Side-chain changes in a nanobody modelled against the FMN reductase NtaB

Target, FMN reductase (NADH) NtaB from unclassified Beijerinckiaceae, possibly a single domain: MTSPIAAAPFDPQAFKAVMRKIAGTVTVIATASATGLHGMTATAMCSVSAEPPMVLIVVNRSARTHLHIDTKKAFTVSILGEDQLDVANLFAGKDDHPFAQVAHRLLADGCPVIEGAAAHVHCMVESQLDAGTHTIFVGRVLDADASAALPLLYQDARYGRLAGD

Starting nanobody: EVQLVESGGGLVQAGGFLRLSCELRGSNVDDYFIAWFRQAPGKEREFVAGMDGNGNYLEFVKGRFTISRDNAKSTVYLQMSSLKPEDTAIYFCARLDWFLSLGDPDEYDYWGRGTQVTVSS

Predicted structure:
Amino acid sequence: MTSPIAAAPFDPQAFKAVMRKIAGTVTVIATASATGLHGMTATAMCSVSAEPPMVLIVVNRSARTHLHIDTKKAFTVSILGEDQLDVANLFAGKDDHPFAQVAHRLLADGCPVIEGAAAHVHCMVESQLDAGTHTIFVGRVLDADASAALPLLYQDARYGRLAGD
Amino acid sequence: EVQLVESGGGLVQAGGFLRLSCELRGSNVDDYFIAWFRQAPGKEREFVAGMDGNGNYLEFVKGRFTISRDNAKSTVYLQMSSLKPEDTAIYFCARLDWFLSLGDPDEYDYWGRGTQVTVSS
């Protein structure tokens, strides 16, 4: 690219305007440690590959959940159902025991999945890369399932749901 | 320019109540996700409550804090009841366009200066 970016500083508000257009699926990214279960509300999930099945997540290095994913090298992503806004808000906070307040089940390695979710994936961390203030964790999918529930979306500063045909 | 102005903090005895206000200047309260965070001495800022552009919200702090808004006044409120000494903190309001992680303070682009809440035992 030959654009003179240095001559015309990029407007941060233009970037944010673009990001508002992207509809995100609201998830809980979760893991386990010797001290318990950890999770955070996020939209920072992306598909990577089908063969092998891989996803990525993007987690701030300062978040408590980051430390535990980095230590355990495993995580789940629970794609919240459209009626699970209360779960999304619960995992935005700093409550030490949010899983005591939400129905969940534990997988073989102790990682939790949120009950009632539209879908989940369970991953081992295959690789990771630091980018700015965040780590991209690339996960190899060990297990996945989907339900009839429709996903909770977030777009243009609003929670929402997918419109039907 | 966008400004967030908190008010309503003060000294209150345990079991009391306060209502914090966050007036948004330079933007509409219903165009953004607006959140309250708090920061106790020596601790990180933590998410307390939030409301999206459609007015979706959830009651926080085990049923003691409620978020609401008045669009005509461009103001978001945090109603705090049954206050405890551990609620002592500086309370901030913040504005969010989009998020990778909802509870991450680094993703909020505008912050108020904060209002002190002190709960005496």

In the starting model, the binder's CDR3 lay against target residues Thr41 to Ala44, Asn60 and the helix bearing Lys16 and Arg20. CDR1 and CDR2 met the target's Ala157, Arg158 and Tyr159, while the framework reached its Asn89 to Lys94 region. Numbering is sequential along each chain, not by an antibody scheme. All structures and outcomes here are predictions, untested by experiment. Each candidate was built on and compared with the incumbent, the best design up to that point.

S101Y, in CDR3, scored below the starting design. The serine had only grazed target residues Met40 to Ala42, whereas the tyrosine packed against Ile29, Met40, Ala42 and Ala44 and hydrogen-bonded to the backbone of Val58 and Val59. The binder's Asp104 stopped packing on target Asn60, so fitting the ring may have disturbed the loop.

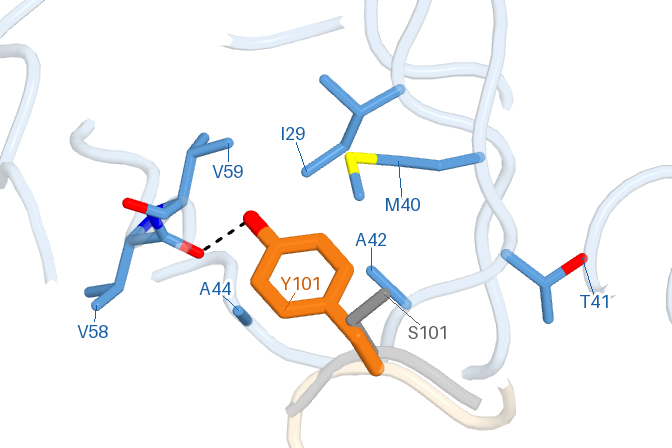
S101Y near target Ile29, Met40, Ala42 and Val58, with the old side chain gray, the new one orange and target residues blue. Dashes in these pictures mark polar contacts in a single prediction; the text counts only contacts that most of the models share.

D97Q, also in CDR3, was expected to be a stronger binder and became the incumbent. A salt bridge to target Arg20 gave way to hydrogen bonds with both Arg20 and Gln13, and the binder's Arg95 and Asp109 also bonded to Gln13. The longer amide, able to donate and accept hydrogen bonds, probably linked this helix face better than the short acid.

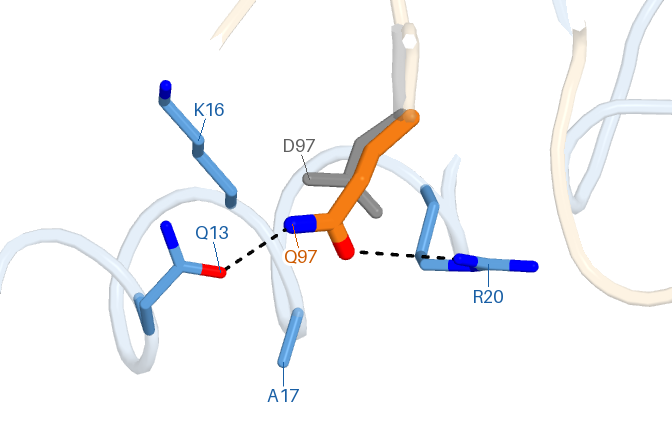
D97Q beside target Gln13, Lys16 and Arg20.

Y32H+G53V+G103E scored far below the incumbent, and no reliable complex was predicted. Binder Tyr32 had rested on target Arg20, Gly53 had made a backbone hydrogen bond with Ala157, and Gly103 had brushed Ala92. Replacing either glycine could have caused crowding, but the causes were not separable.

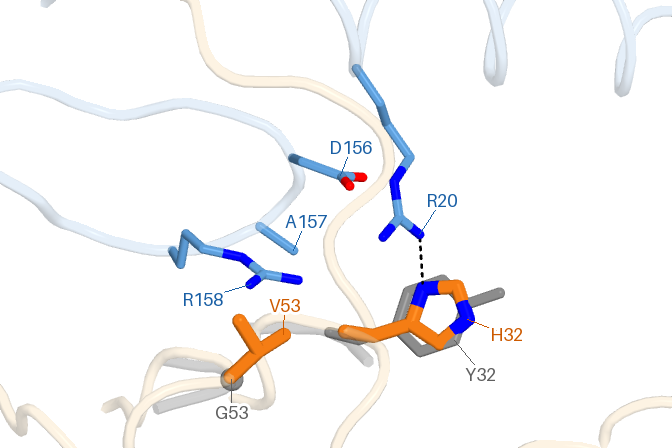
G53V and Y32H near target Arg20, Ala157 and Arg158.

With F33Y in CDR1, the candidate scored above the incumbent and replaced it. The ring still packed on target Tyr159 and gained a hydrogen bond to Asn89. The hydroxyl plausibly supplied a polar partner without much added bulk, although that bond did not persist in later models.

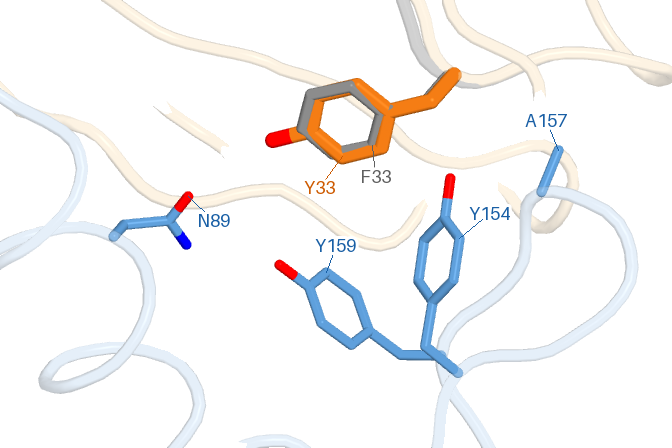
F33Y among target Asn89, Tyr154 and Tyr159.

Y110I, at the end of CDR3, was expected to be a weaker binder. The tyrosine had lightly touched target Gln13, while isoleucine made no consistent contact. Binder Phe60 and Trp98 lost their packing on target Asn89 and Arg20, respectively, suggesting an indirect role for the ring in positioning the binder.

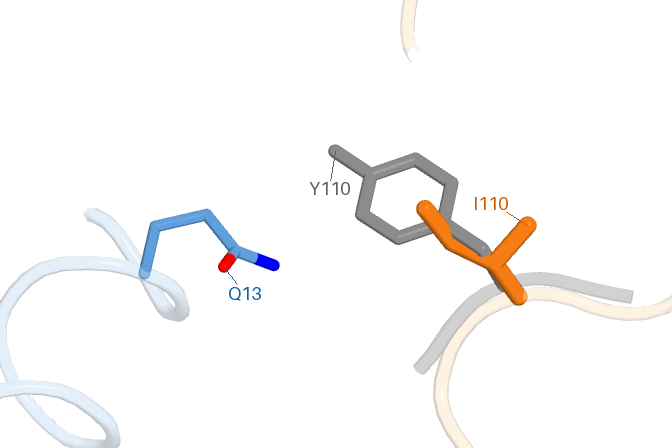
Y110I near target Gln13.

Y33F+Q97E+E107D scored far below the incumbent. Phe33 lacked the hydrogen bond to target Asn89, Glu97 kept its packing but lost the bonds to Gln13 and Arg20, and Asp107 lost a backbone bond to Lys16. The combined loss of polar contacts probably mattered, though no single change could be blamed.

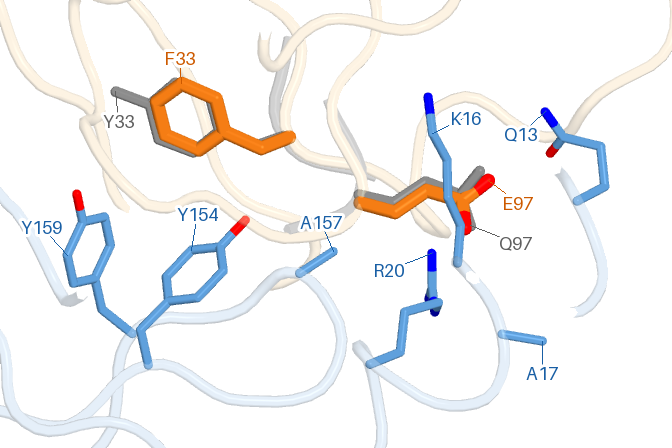
Q97E and Y33F with target Gln13, Arg20 and Tyr159.

N54R+Y57Q+E107Y was expected to be a much weaker binder. In CDR2, Asn54 had hydrogen-bonded to target Arg158; its replacement sat near target Arg161, where like charges may have repelled. Position 57 made no steady contact either way, and Tyr107 merely grazed target His134. The binder's Asp52 also lost its hold on target Arg158 and the Tyr159 backbone.

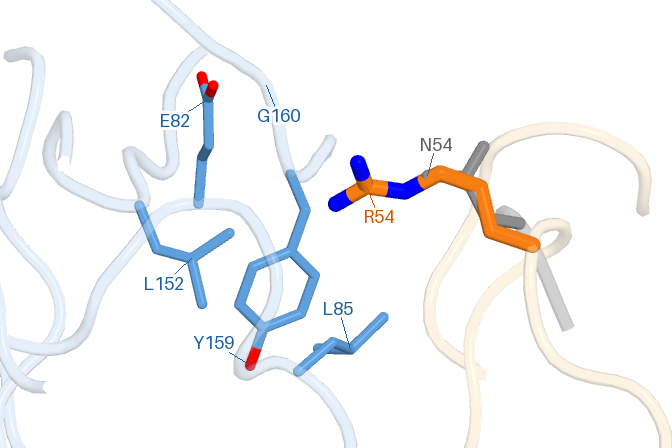
N54R near target Leu85 and Tyr159, with the old binder laid onto the new pose.

D31S+F99Y+L100D scored far below the incumbent and yielded no dependable binding pose. Binder Asp31 had formed a salt bridge with target Arg158. Phe99 and Leu100 had bonded through their backbones to target Thr43 while packing on Ala42, Tyr154, Ala44 and His134. Burying a charge at position 100 was a plausible cause, but it was not isolated.

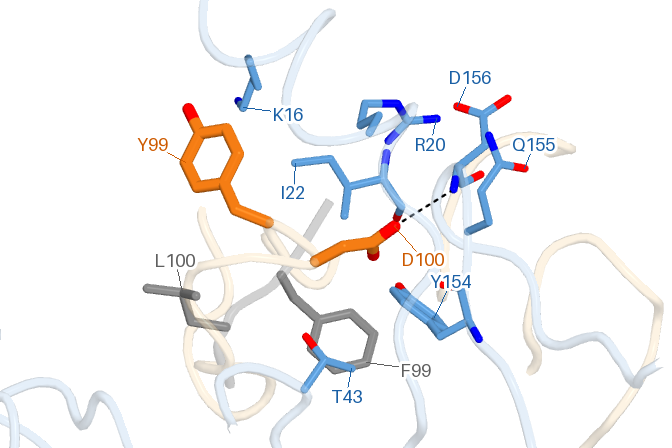
F99Y and L100D near target Arg20, Thr43 and Tyr154.

G53A, in CDR2, was expected to be a stronger binder and was carried forward. Alanine preserved the backbone hydrogen bond with target Ala157 and added packing on Ala157 and Arg158, while binder Asp31 gained a salt bridge to target Arg20. A methyl group apparently filled a small gap, which may not have admitted the branched valine tried earlier.

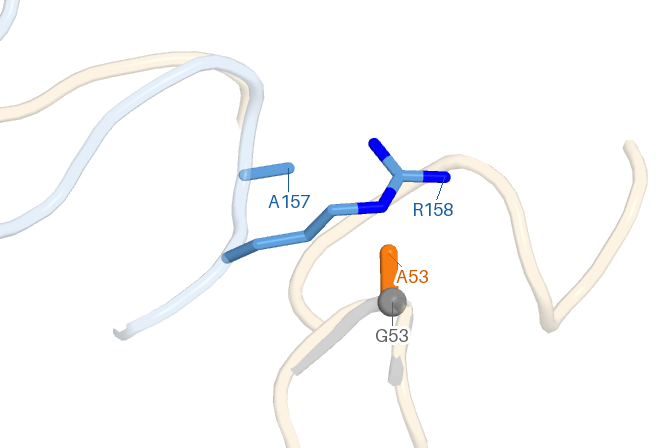
G53A against target Ala157 and Arg158.

Y33W scored far below this new incumbent. Tyr33 had by then only light contacts with target Asn89, Tyr154, Ala157 and Tyr159; tryptophan packed on Tyr159 alone. Binder Leu58 shifted from target Asp86 toward Asn89 and Tyr159, suggesting that the larger ring displaced its surroundings.

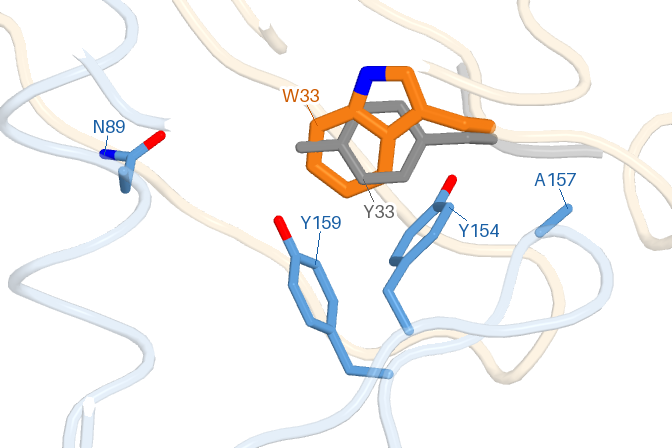
Y33W among target Asn89, Tyr154 and Tyr159.

N28T, in CDR1, scored about level with the incumbent and was not kept. Neither side chain made steady contact with the target, consistent with a position outside the interface.

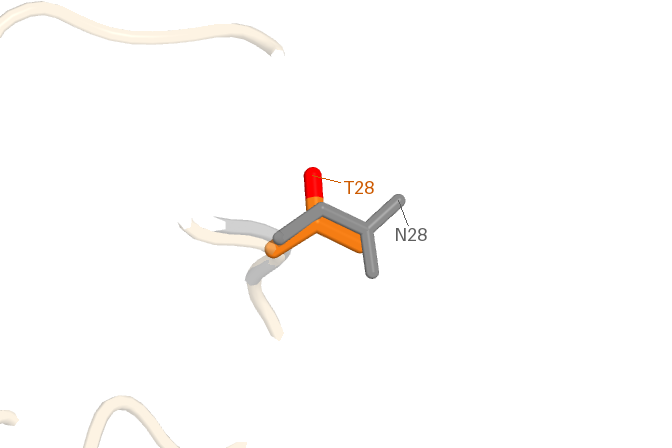
N28T, with no target residue close enough to be drawn.

For D109N in CDR3, the expectation was a much weaker binder. Both residues packed on target Lys16, but binder Gln97 lost its hydrogen bond to target Gln13. Since the two side chains are similar in shape, the negative charge beside Lys16 probably mattered, even though the incumbent showed no salt bridge there.

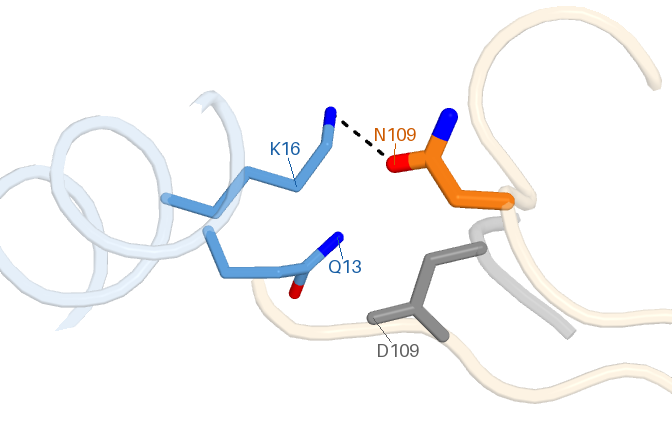
D109N beside target Gln13 and Lys16.

D30S made little difference to the predicted binding, and the incumbent stayed. This CDR1 position bonded to target Arg158 through its backbone, which serine did equally well. The neighbouring Asp31 lost its salt bridge to target Arg20 without evident net cost.

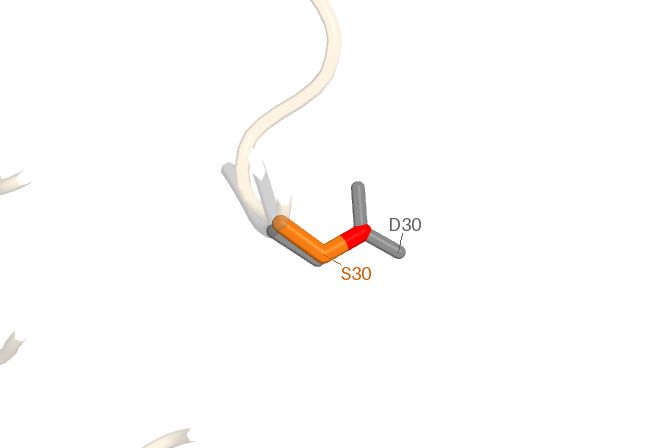
D30S, with no target residue near enough to be shown.

Y32D scored far below the incumbent. The tyrosine had only skimmed target Arg20 and Ala157; the aspartate formed a salt bridge with Arg20 while binder Asp31 lost its own. That exchange hardly explained so large a drop, and the ring may have helped to support CDR1.

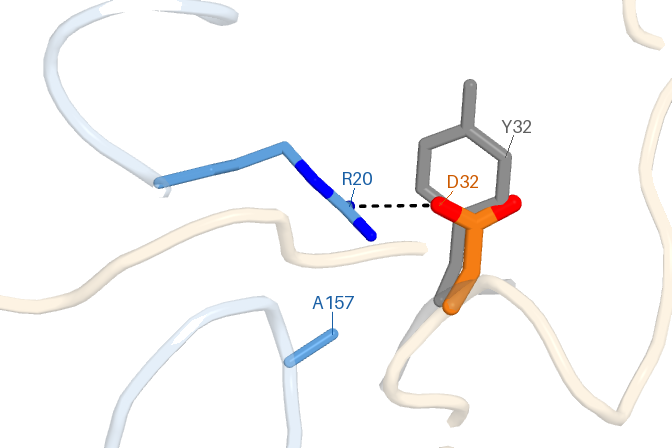
Y32D near target Arg20 and Ala157.

S101Y, repeated on the current incumbent, was again expected to be a weaker binder. The ring packed much as before and bonded to the backbone of target Val58, but binder Asp104 lost its packing on target Asn60, and Asp106 its hydrogen bond there. The recurrence suggested that bulk at position 101 cost the loop its grip on Asn60.

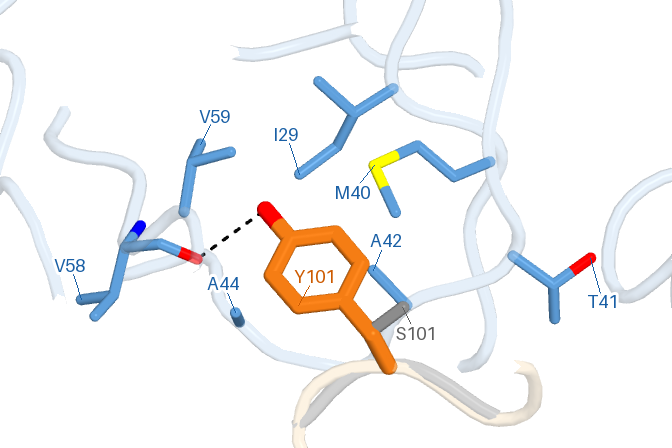
S101Y among target Ile29, Met40, Ala44 and Val58.

Y33F+W98L+D106N scored far below the incumbent. Phe33 no longer reached target Asn89, Leu98 kept packing on Phe15 and Met19 but traded Arg20 for Lys16, and Asn106 bonded to Ser62 instead of Asn60. The binder's Asp31 and Gln97 also lost polar contacts with the target helix. Any of the changes could have contributed.

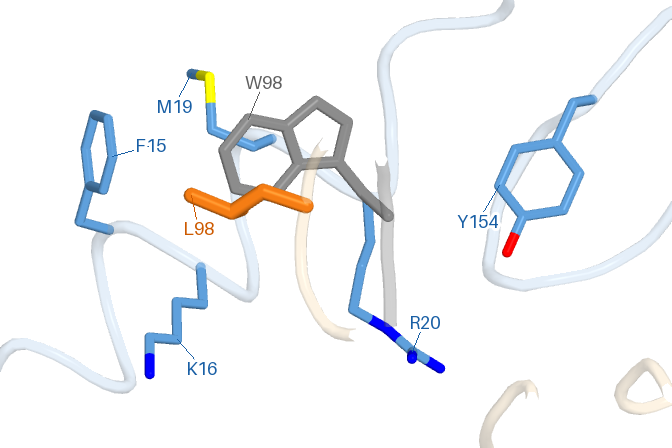
W98L against target Phe15, Met19 and Arg20.

N54Q scored roughly the same as the incumbent and was set aside. Glutamine still packed on target Arg158 but lost the hydrogen bond to it, implying that this bond contributed little.

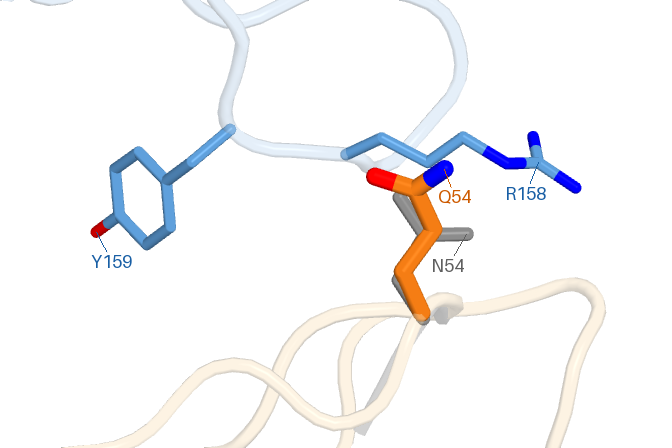
N54Q beside target Arg158 and Tyr159.

N56R+Y57A+E107D was expected to be a stronger binder and became the incumbent. Arg56, like the asparagine before it, only brushed target Leu85, and neither Ala57 nor Asp107 made steady contact. Elsewhere, binder Gln97 gained a backbone hydrogen bond to target Tyr154 and Leu100 packed on His134, while Leu58 left target Leu85 and Asp86. The changed residues' own contacts did not explain the gain, and none could be credited alone.

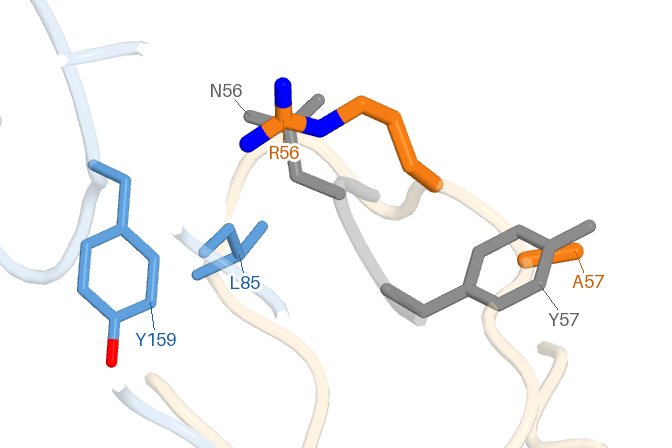
N56R and Y57A near target Leu85 and Tyr159.

The best design overall carried F33Y+G53A+N56R+Y57A+D97Q+E107D. It scored far above the starting nanobody, with a confidently predicted interface.

Final nanobody: EVQLVESGGGLVQAGGFLRLSCELRGSNVDDYYIAWFRQAPGKEREFVAGMDANGRALEFVKGRFTISRDNAKSTVYLQMSSLKPEDTAIYFCARLQWFLSLGDPDDYDYWGRGTQVTVSS

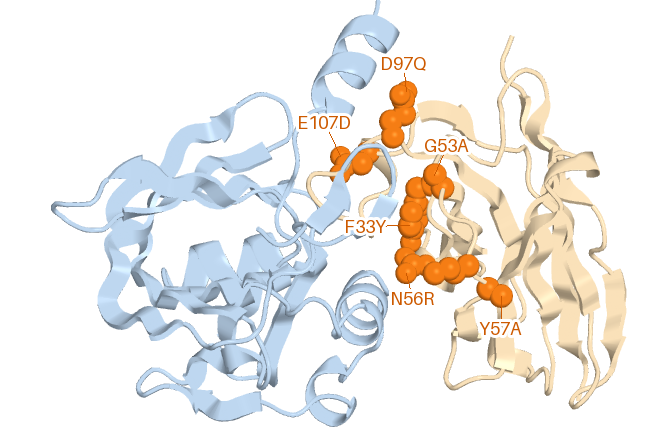
The final complex, with the target pale blue, the binder pale orange and side chains that differ from the start as orange spheres.

Overall, the predictions favored a CDR3 whose backbone paired with target Thr41 and Thr43, with hydrophobic Phe99, Leu100 and Leu102 around a small Ser101, and Asp104 and Asp106 holding target Asn60. Against the target's Gln13 to Arg20 helix, the favored binder had Trp98 for packing, a neutral glutamine at 97 and an acid at 109. Near target Ala157 to Tyr159, it had tyrosines at 32 and 33, Asp52 and a small alanine at 53. Binder positions 28, 30 and 54 tolerated the modest polar changes tried.

The models argued against larger rings at binder positions 33 and 101, aspartate at 32, isoleucine at 110 and loss of charge at 109. Arginine at 54, aspartate at 100 and replacement of Gly103 were suspect only as parts of combinations. A new contact was no assurance of better predicted binding when established contacts were lost with it.